A glutamine on one of the target's helices was the focal point of this site: the starting nanobody gathered a loop around it, packing against it and hydrogen bonding to it. The target was a thioredoxin from Bacillaceae. All structures and effects described here came from computation, and none from experiment.

Target sequence: MIDLSKEDIARFISTEKTGLIYFYTPICGTCQMASKMLEVVAQLTPTIKIGKADLNYMPELAKQFEVISVPCLLIIKDGVIVEKVFAFHSVLFLQDKVNQHLL

Starting nanobody: QVQLQESGGGLVMTGGSLRLSCAVSGRTSSLSKMAWFRQAPGKEREFVSGMWLISGLTYSADSVKDRFTISRDKTKNTVYLQMNSLKPEDTAVYYCAAARPGRGILGFRPSLMDYWGQGTQVTVSS

The predicted pose of the binder on its target:
């Protein structure tokens, strides 16, 4: 997964890109497992861009995009959030979400 | 509702600077985004620079990002576009636009903007 700055996120959504943005914080207990699941999804779907963002460096984006908790996965198609996922469940669950919206 | 009024346009020499203003009146607390667009004769309206109002995050089109800066003065309900190092290719009518919160819609497409100003002409002479 690629580390995203807030400027990277602004470019991604303003240029109508398609992909996944994963929000986390270092003190988030469940984010470690979520990150591991997403690394597997990244290897399984190399054509889909998956980036991660540490909300500690961009807390204002939580308000702007209504990221109410972490971990949070934004599924984005053509600059539009098509789903927000807060409960990751499994690699299979995440892969099904990617296939449903992006493939 | 919300009304937008641009000002600050005019004639300027190549390499010069202008600062455009967009005065916002009405129910400004209901806005989530504001942006500047421009339209040159015979061309489609294009995105120039935008701001997500809650976060203060900004984004400018690549063609202008090192020359143009969007900013906001909340106390005056005014959004600005500082345009430096102007080129003849920057000649256009410049429009201020604003949008209410929209579920899932993040960017600055013209079709996503709810309110538009009437425009201000910027002419850059060589």

Residues are numbered sequentially along each chain, without an antibody numbering scheme. That glutamine, the target's Q64, met W52, I54 and S55 of the binder's CDR2, while L57 and Y59 lay against the target's first helix around A10. In CDR3, L106 rested on a hydrophobic patch formed by the target's I13, F65 and I81. Each round mutated the baseline, the best design up to that point.

## Round 1: CDR3 side chains

What L106Y and F108L did, basically, was boost predicted binding. The binder's L106 had packed on the target's I13, F65 and I81. Tyrosine gave up I13 but reached K84, hydrogen bonding to it, to E66 and to the backbone of F65, and its own backbone paired with I81. Position 108 only grazed the target's S14 either way. A ring with a polar tip plausibly suited the edge of the patch, though neither mutation was tested alone. Both entered the baseline.

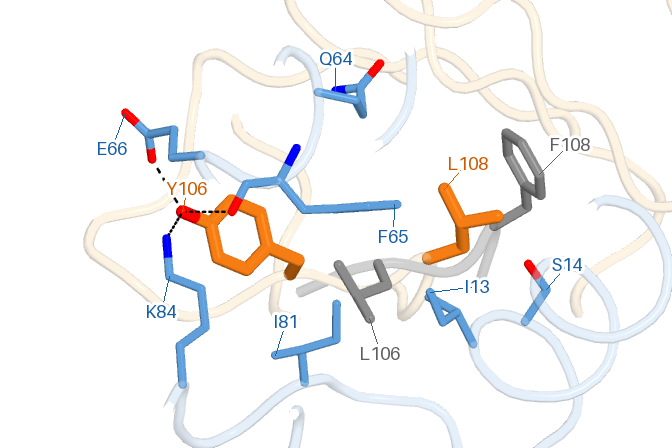
L106Y and F108L near the target's I13, S14, F65, E66, I81 and K84, with old side chains in gray, new ones in orange and target residues in blue. These views use one predicted model apiece and draw its polar contacts as dashes; the discussion ignores those that don't recur across predictions.

## Round 2: All three loops

S32L, I54V, L57H and L108F: a far worse binder, by prediction. The binder's I54 had packed on the target's K63 and Q64, and L57 on K6, A10 and L61. Shortening the first and making the second polar may have loosened CDR2, but the variant could not be placed reliably, so its new contacts were unknown.

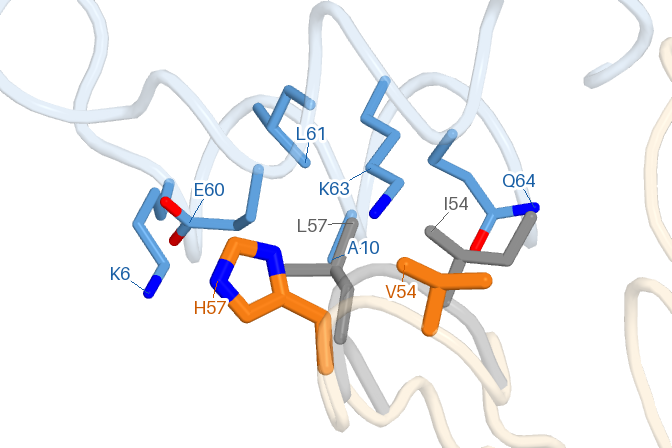
L57H and I54V, laid onto the baseline pose, near the target's K6, A10, L61, K63 and Q64.

## Round 3: The CDR2 tip and CDR3

For the I54F, S55L, L108G and L112P variant, binding was expected to be far weaker than the baseline's. No dependable pose emerged. The backbones of the binder's I54 and S55 had both hydrogen bonded to the target's Q64, and larger side chains may have crowded that turn. Proline also replaced a leucine that had rested on the target's V80.

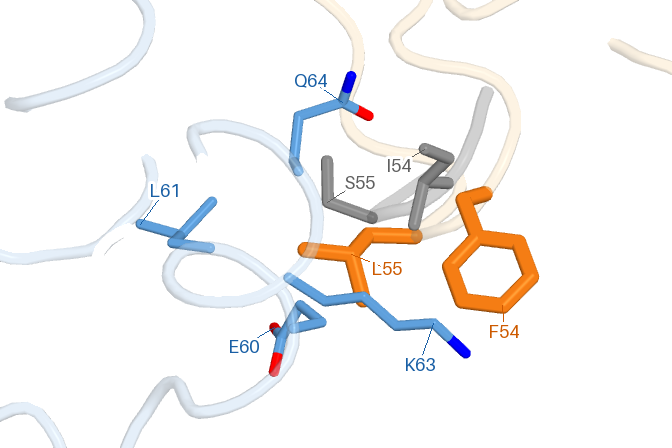
S55L and I54F, laid onto the baseline pose, beside the target's E60, K63 and Q64.

## Round 4: Serine and lysine in CDR3

With S32M, T58V, Y106S and G107K, the binder was predicted to grip the target far worse. Its position became uncertain. Serine was too short to cover the target's F65 and I81 as Y106 had, and lysine added bulk and charge where the binder's G107 had skimmed the target's G79 and V80. Either could have contributed.

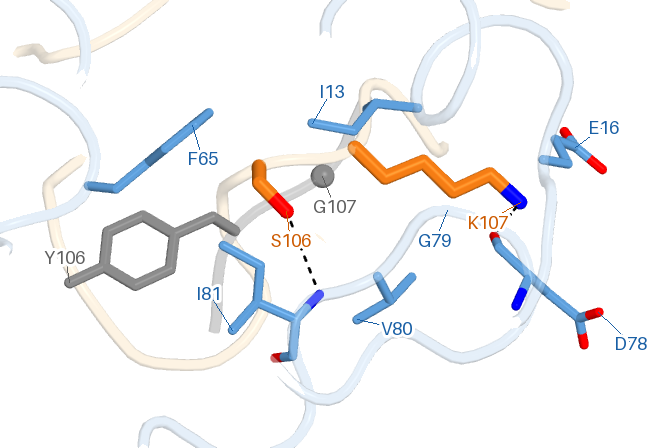
Y106S and G107K with the target's I13, F65, G79, V80 and I81.

## Round 5: Tryptophan and polar groups

Once S55W, L57N, Y106I and G107D were introduced, the modelled interaction weakened sharply, leaving no convincing complex. Tryptophan demanded much more room than the binder's S55 beside the target's E60 and Q64, while asparagine removed L57's hydrophobic packing. Isoleucine could not reproduce Y106's side-chain hydrogen bonds, but its individual effect was hidden among the other mutations.

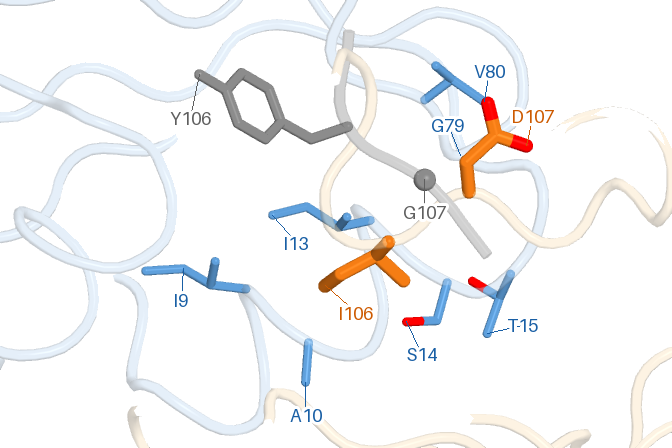
Y106I and G107D, laid onto the baseline pose, near the target's A10, I13, S14, G79 and V80.

## Round 6: Resizing the tyrosines

The predicted binding outlook for I54H, L57M, Y59T and Y106W was strongly negative. The binder's Y59 had spanned the target's A10, R11, S14 and T15, a stretch that threonine would struggle to cover. Tryptophan meanwhile replaced the tyrosine that had bonded to the target's E66 and K84. Without a trustworthy pose, these remained only possible causes.

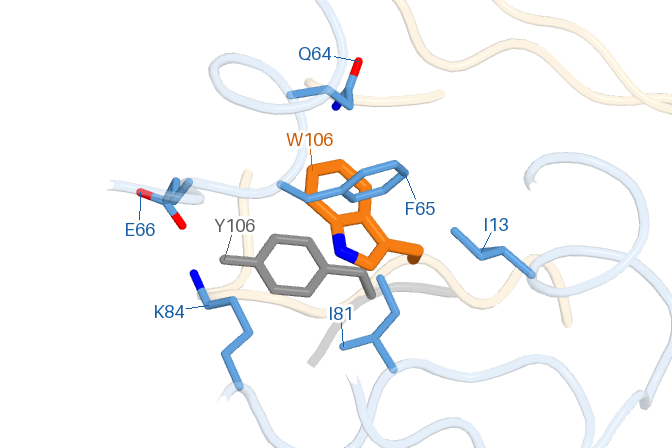
Y106W, laid onto the baseline pose, among the target's I13, F65, E66, I81 and K84.

## Round 7: Conservative swaps

What W52F, L57I, I105L and Y106F did, basically, was greatly reduce predicted binding. No clear binding mode survived. The binder's W52 had bridged the target's I13, Q64 and F65, and phenylalanine offered a smaller ring; at 106 it lacked the hydrogen-bonding hydroxyl. Swaps that look mild individually may add up.

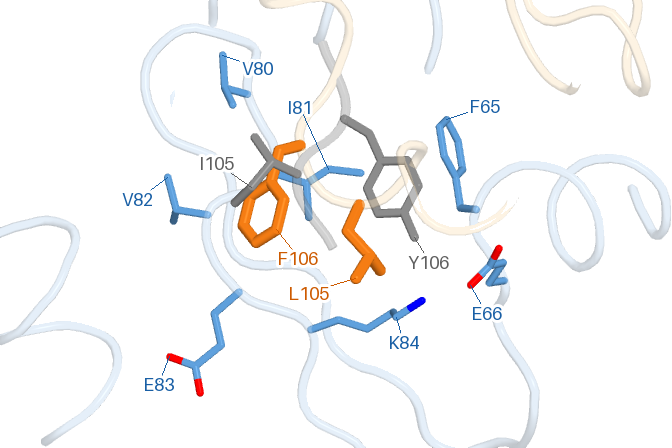
Y106F and I105L beside the target's F65, E66, V80, I81 and K84.

## Round 8: Basic residues

S32H, Y59K, G104K and L112R: a much weaker predicted binder, with no settled pose. Lysine at the binder's position 59 would have brought positive charge toward the target's R11. The other new charges replaced a glycine close to the target's I81 and a leucine on V80, a nonpolar surface unlikely to welcome them.

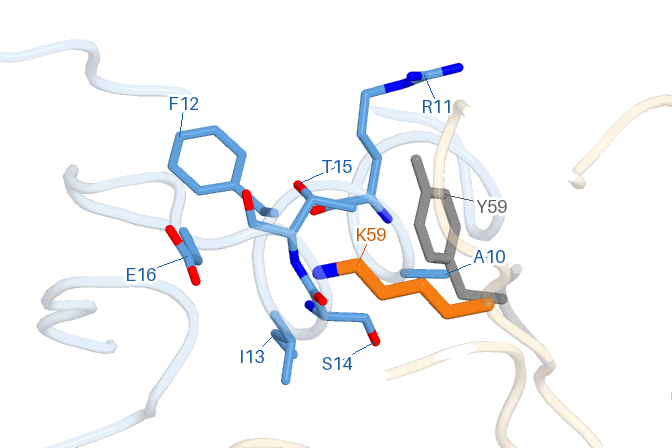
Y59K, laid onto the baseline pose, against the target's A10, R11, S14 and T15.

## Round 9: Beside the glutamine

For the S32P and L53F variant, binding was expected to be weaker than the baseline's. The backbone of the binder's S32 had hydrogen bonded to the target's Q64, and L53 had brushed it. Neither replacement kept a steady contact, and new packing of the binder's L108 on the target's S14 did not compensate. Proline has no backbone NH to donate, which may explain the lost bond.

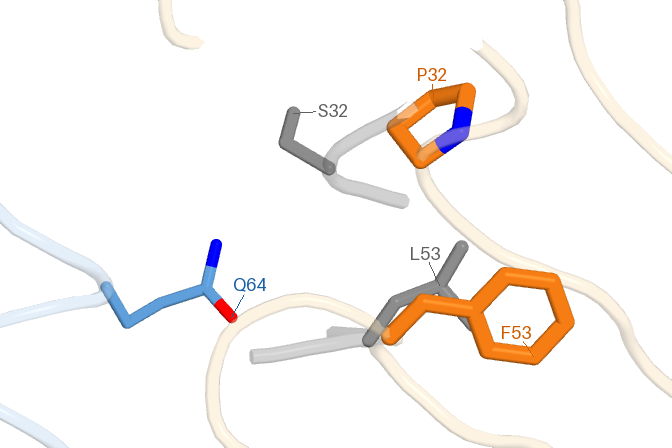
L53F and S32P near the target's Q64.

## Round 10: Two new residues and two reversions

With K33R, S55A, Y106L and L108F, the binder was predicted to grip the target far better. The binder's A55 kept serine's packing on the target's E60 and Q64 and its backbone bond to Q64, so the hydroxyl appeared dispensable. L106 returned to the target's I13, F65 and I81, giving up tyrosine's hydrogen bonds. F108 still only grazed the target's S14, and position 33 had no stable contact before or after.

This became the baseline. It differed from the starting nanobody only by K33R and S55A, so that pair accounted for the predicted gain over the start, although the contacts did not show why.

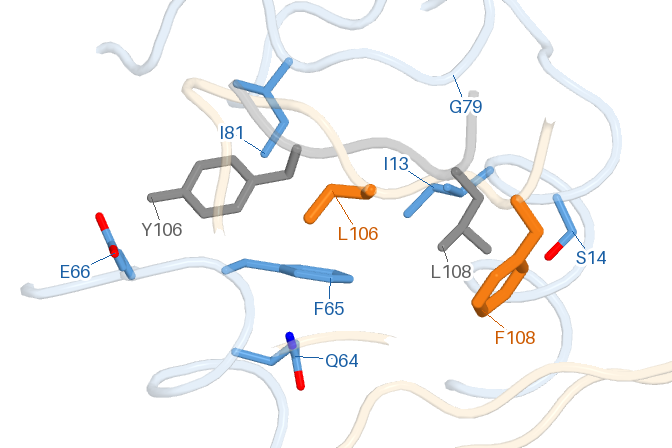
Y106L and L108F with the target's I13, S14, F65, E66 and I81.

## Round 11: Acidic and branched residues

Once S32D, I105V, L106I and S111E were introduced, the modelled interaction strengthened. The binder's I106 kept leucine's contacts with the target's I13, F65 and I81 and added I76. The backbones of I106 and G107 both paired with the target's G79, suggesting that the loop had seated more closely. D32 formed a backbone bond to the target's Q64, which S32 had by then only brushed. V105 touched the target lightly, and E111 made no lasting contact. All four were carried forward, with the credit unresolved.

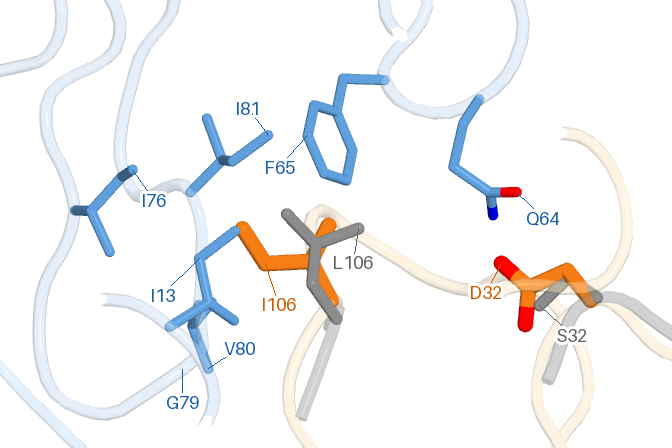
L106I and S32D with the target's I13, Q64, F65, I76, G79 and I81.

## Round 12: Glutamines in CDR2

The predicted binding outlook for L53Q, I54Q, F108I and L112I was strongly negative, and the pose was unreliable. Of the binder residues replaced, only I54 had made substantial contact, with the target's K63 and Q64. A flexible, polar glutamine may have been a poor substitute for that compact hydrocarbon.

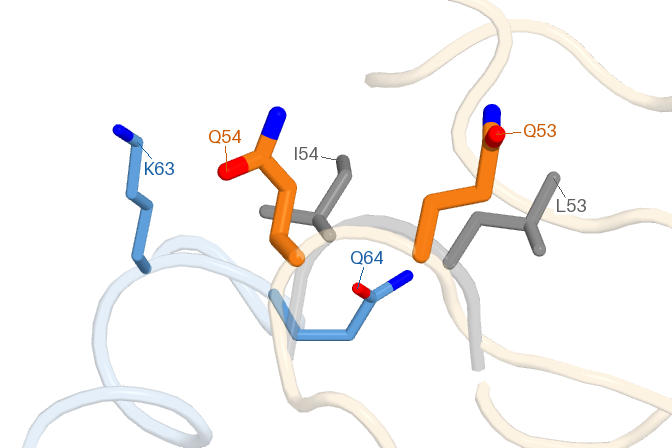
I54Q and L53Q beside the target's K63 and Q64.

## Round 13: Aromatic positions

What D32E, W52T, Y59W and F108G did, basically, was cut predicted binding severely, leaving the placement in doubt. Threonine removed the binder's broad W52 ring from the target's A10, I13 and Q64. Tryptophan at 59 stayed aromatic but lacked the hydroxyl of a tyrosine that now hydrogen bonded to the target's R11.

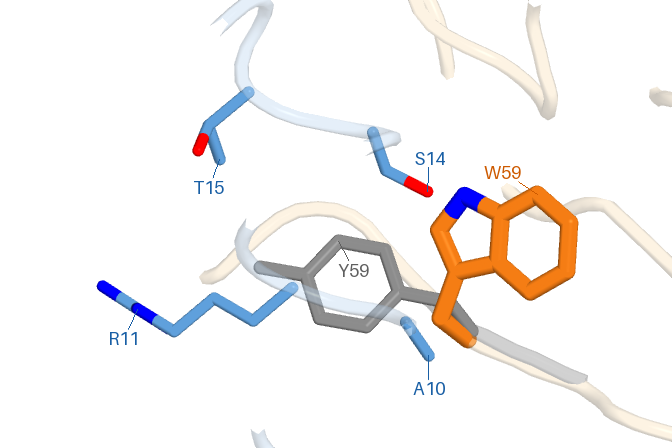
Y59W, laid onto the baseline pose, near the target's A10, R11, S14 and T15.

## Round 14: Positions 52 and 107

W52L and G107N: a far worse binder, by prediction. Here the new contacts could be read. The binder's L52 packed on the target's Q64 and F65 but lost A10 and I13. N107 bonded to the backbone of the target's D78 in place of glycine's pairing with G79. The binder's I106 also left the target's I76, while F108 gained packing on S14. The smaller side chain at 52 and the larger one at 107 may both have disturbed the fit.

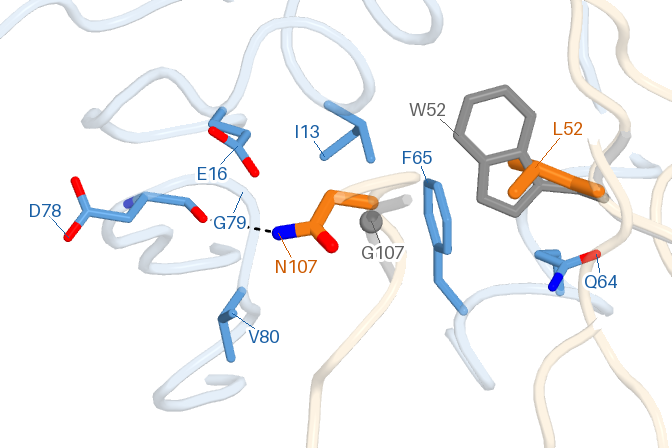
W52L and G107N with the target's I13, Q64, F65, D78 and G79.

## Round 15: Early CDR3

For the P101A and G102L variant, binding was expected to be on par with the baseline's. Neither binder position engaged the target consistently, before or after, which probably explained the tolerance. The binder's I106 picked up packing on the target's G79 without evident benefit, and the baseline was kept.

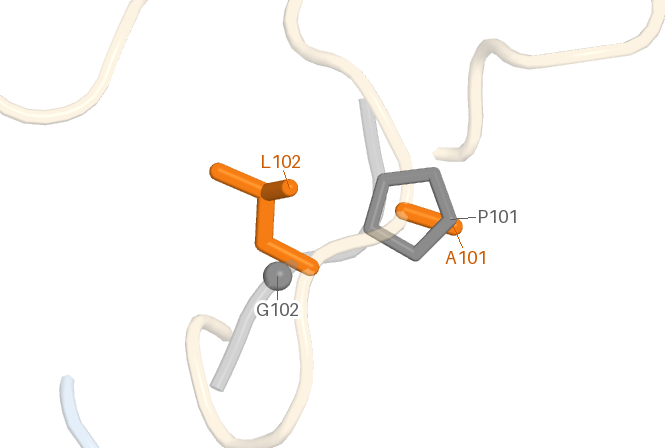
P101A and G102L, with no target residue close enough to be drawn.

## Round 16: Moving aromatic bulk

With D32S, W52N, T58W and G104F, the binder was predicted to grip the target far worse, and no credible pose was found. Asparagine could hardly replace the binder's W52 across the target's A10, I13 and Q64. Phenylalanine may also have obstructed the backbone pairing between the binder's G104 and the target's I81.

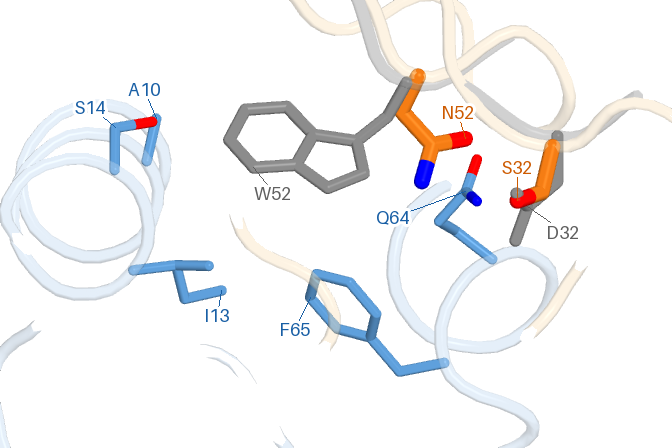
W52N and D32S, laid onto the baseline pose, near the target's A10, I13, Q64 and F65.

## Round 17: Both sides of the site

Once L53F, Y59D, I106N and R109P were introduced, the modelled interaction weakened greatly and lost its defined pose. Asparagine would have put a polar group on the hydrophobic patch, and aspartate removed the binder's Y59 ring from the first helix. Proline could not replace the binder's R109, which had packed on the target's E16 and bonded to the backbone of D78.

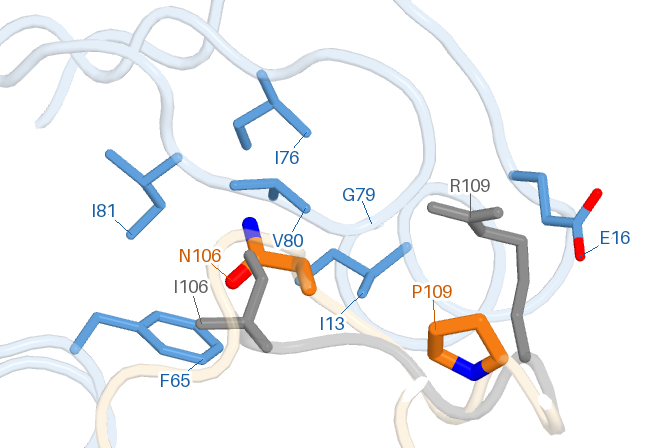
I106N and R109P, laid onto the baseline pose, near the target's I13, E16, F65, I76 and I81.

## What the predictions favored

The best design came from round 11 and carried S32D, K33R, S55A, I105V, L106I and S111E. Its interface was modelled with confidence, and its predicted binding was far better than the starting nanobody's.

Final nanobody: QVQLQESGGGLVMTGGSLRLSCAVSGRTSSLDRMAWFRQAPGKEREFVSGMWLIAGLTYSADSVKDRFTISRDKTKNTVYLQMNSLKPEDTAVYYCAAARPGRGVIGFRPELMDYWGQGTQVTVSS

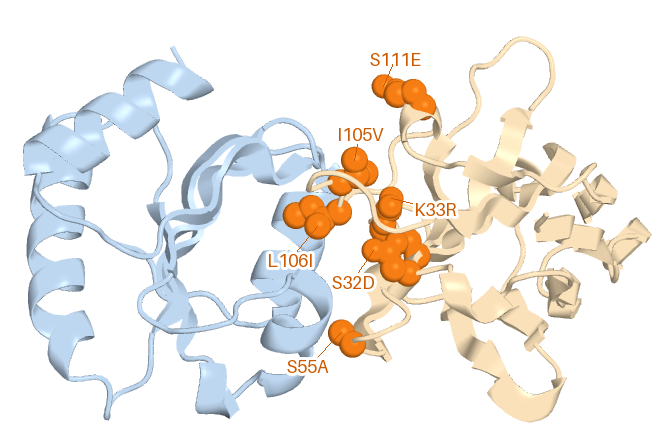
The final complex, with the target in pale blue, the binder in pale orange and side chains that differ from the start as orange spheres.

The predictions favored surrounding the target's Q64 with backbone hydrogen bonds from binder positions 32, 54 and 55, with isoleucine at 54 and a small side chain at 55. Alanine there, together with R33, accompanied the largest gain. Along the first helix they favored W52, L57 and Y59, with the binder's D62 forming a salt bridge to the target's R11.

On the target's patch of I13, F65, I76 and I81, they favored a hydrophobic residue at 106, isoleucine in the best design. Nearby, the binder's G104 and G107 paired with the target's backbone, and R109 reached the target's E16 and D78.

The changes to avoid were shrinking W52, replacing Y59, adding bulk at 55, 104 or 107, placing small polar residues at 106, and putting proline at 32. Each appeared only alongside other mutations, so these warnings were inferences about what the target preferred: hydrophobic cover, with room for the backbones to meet.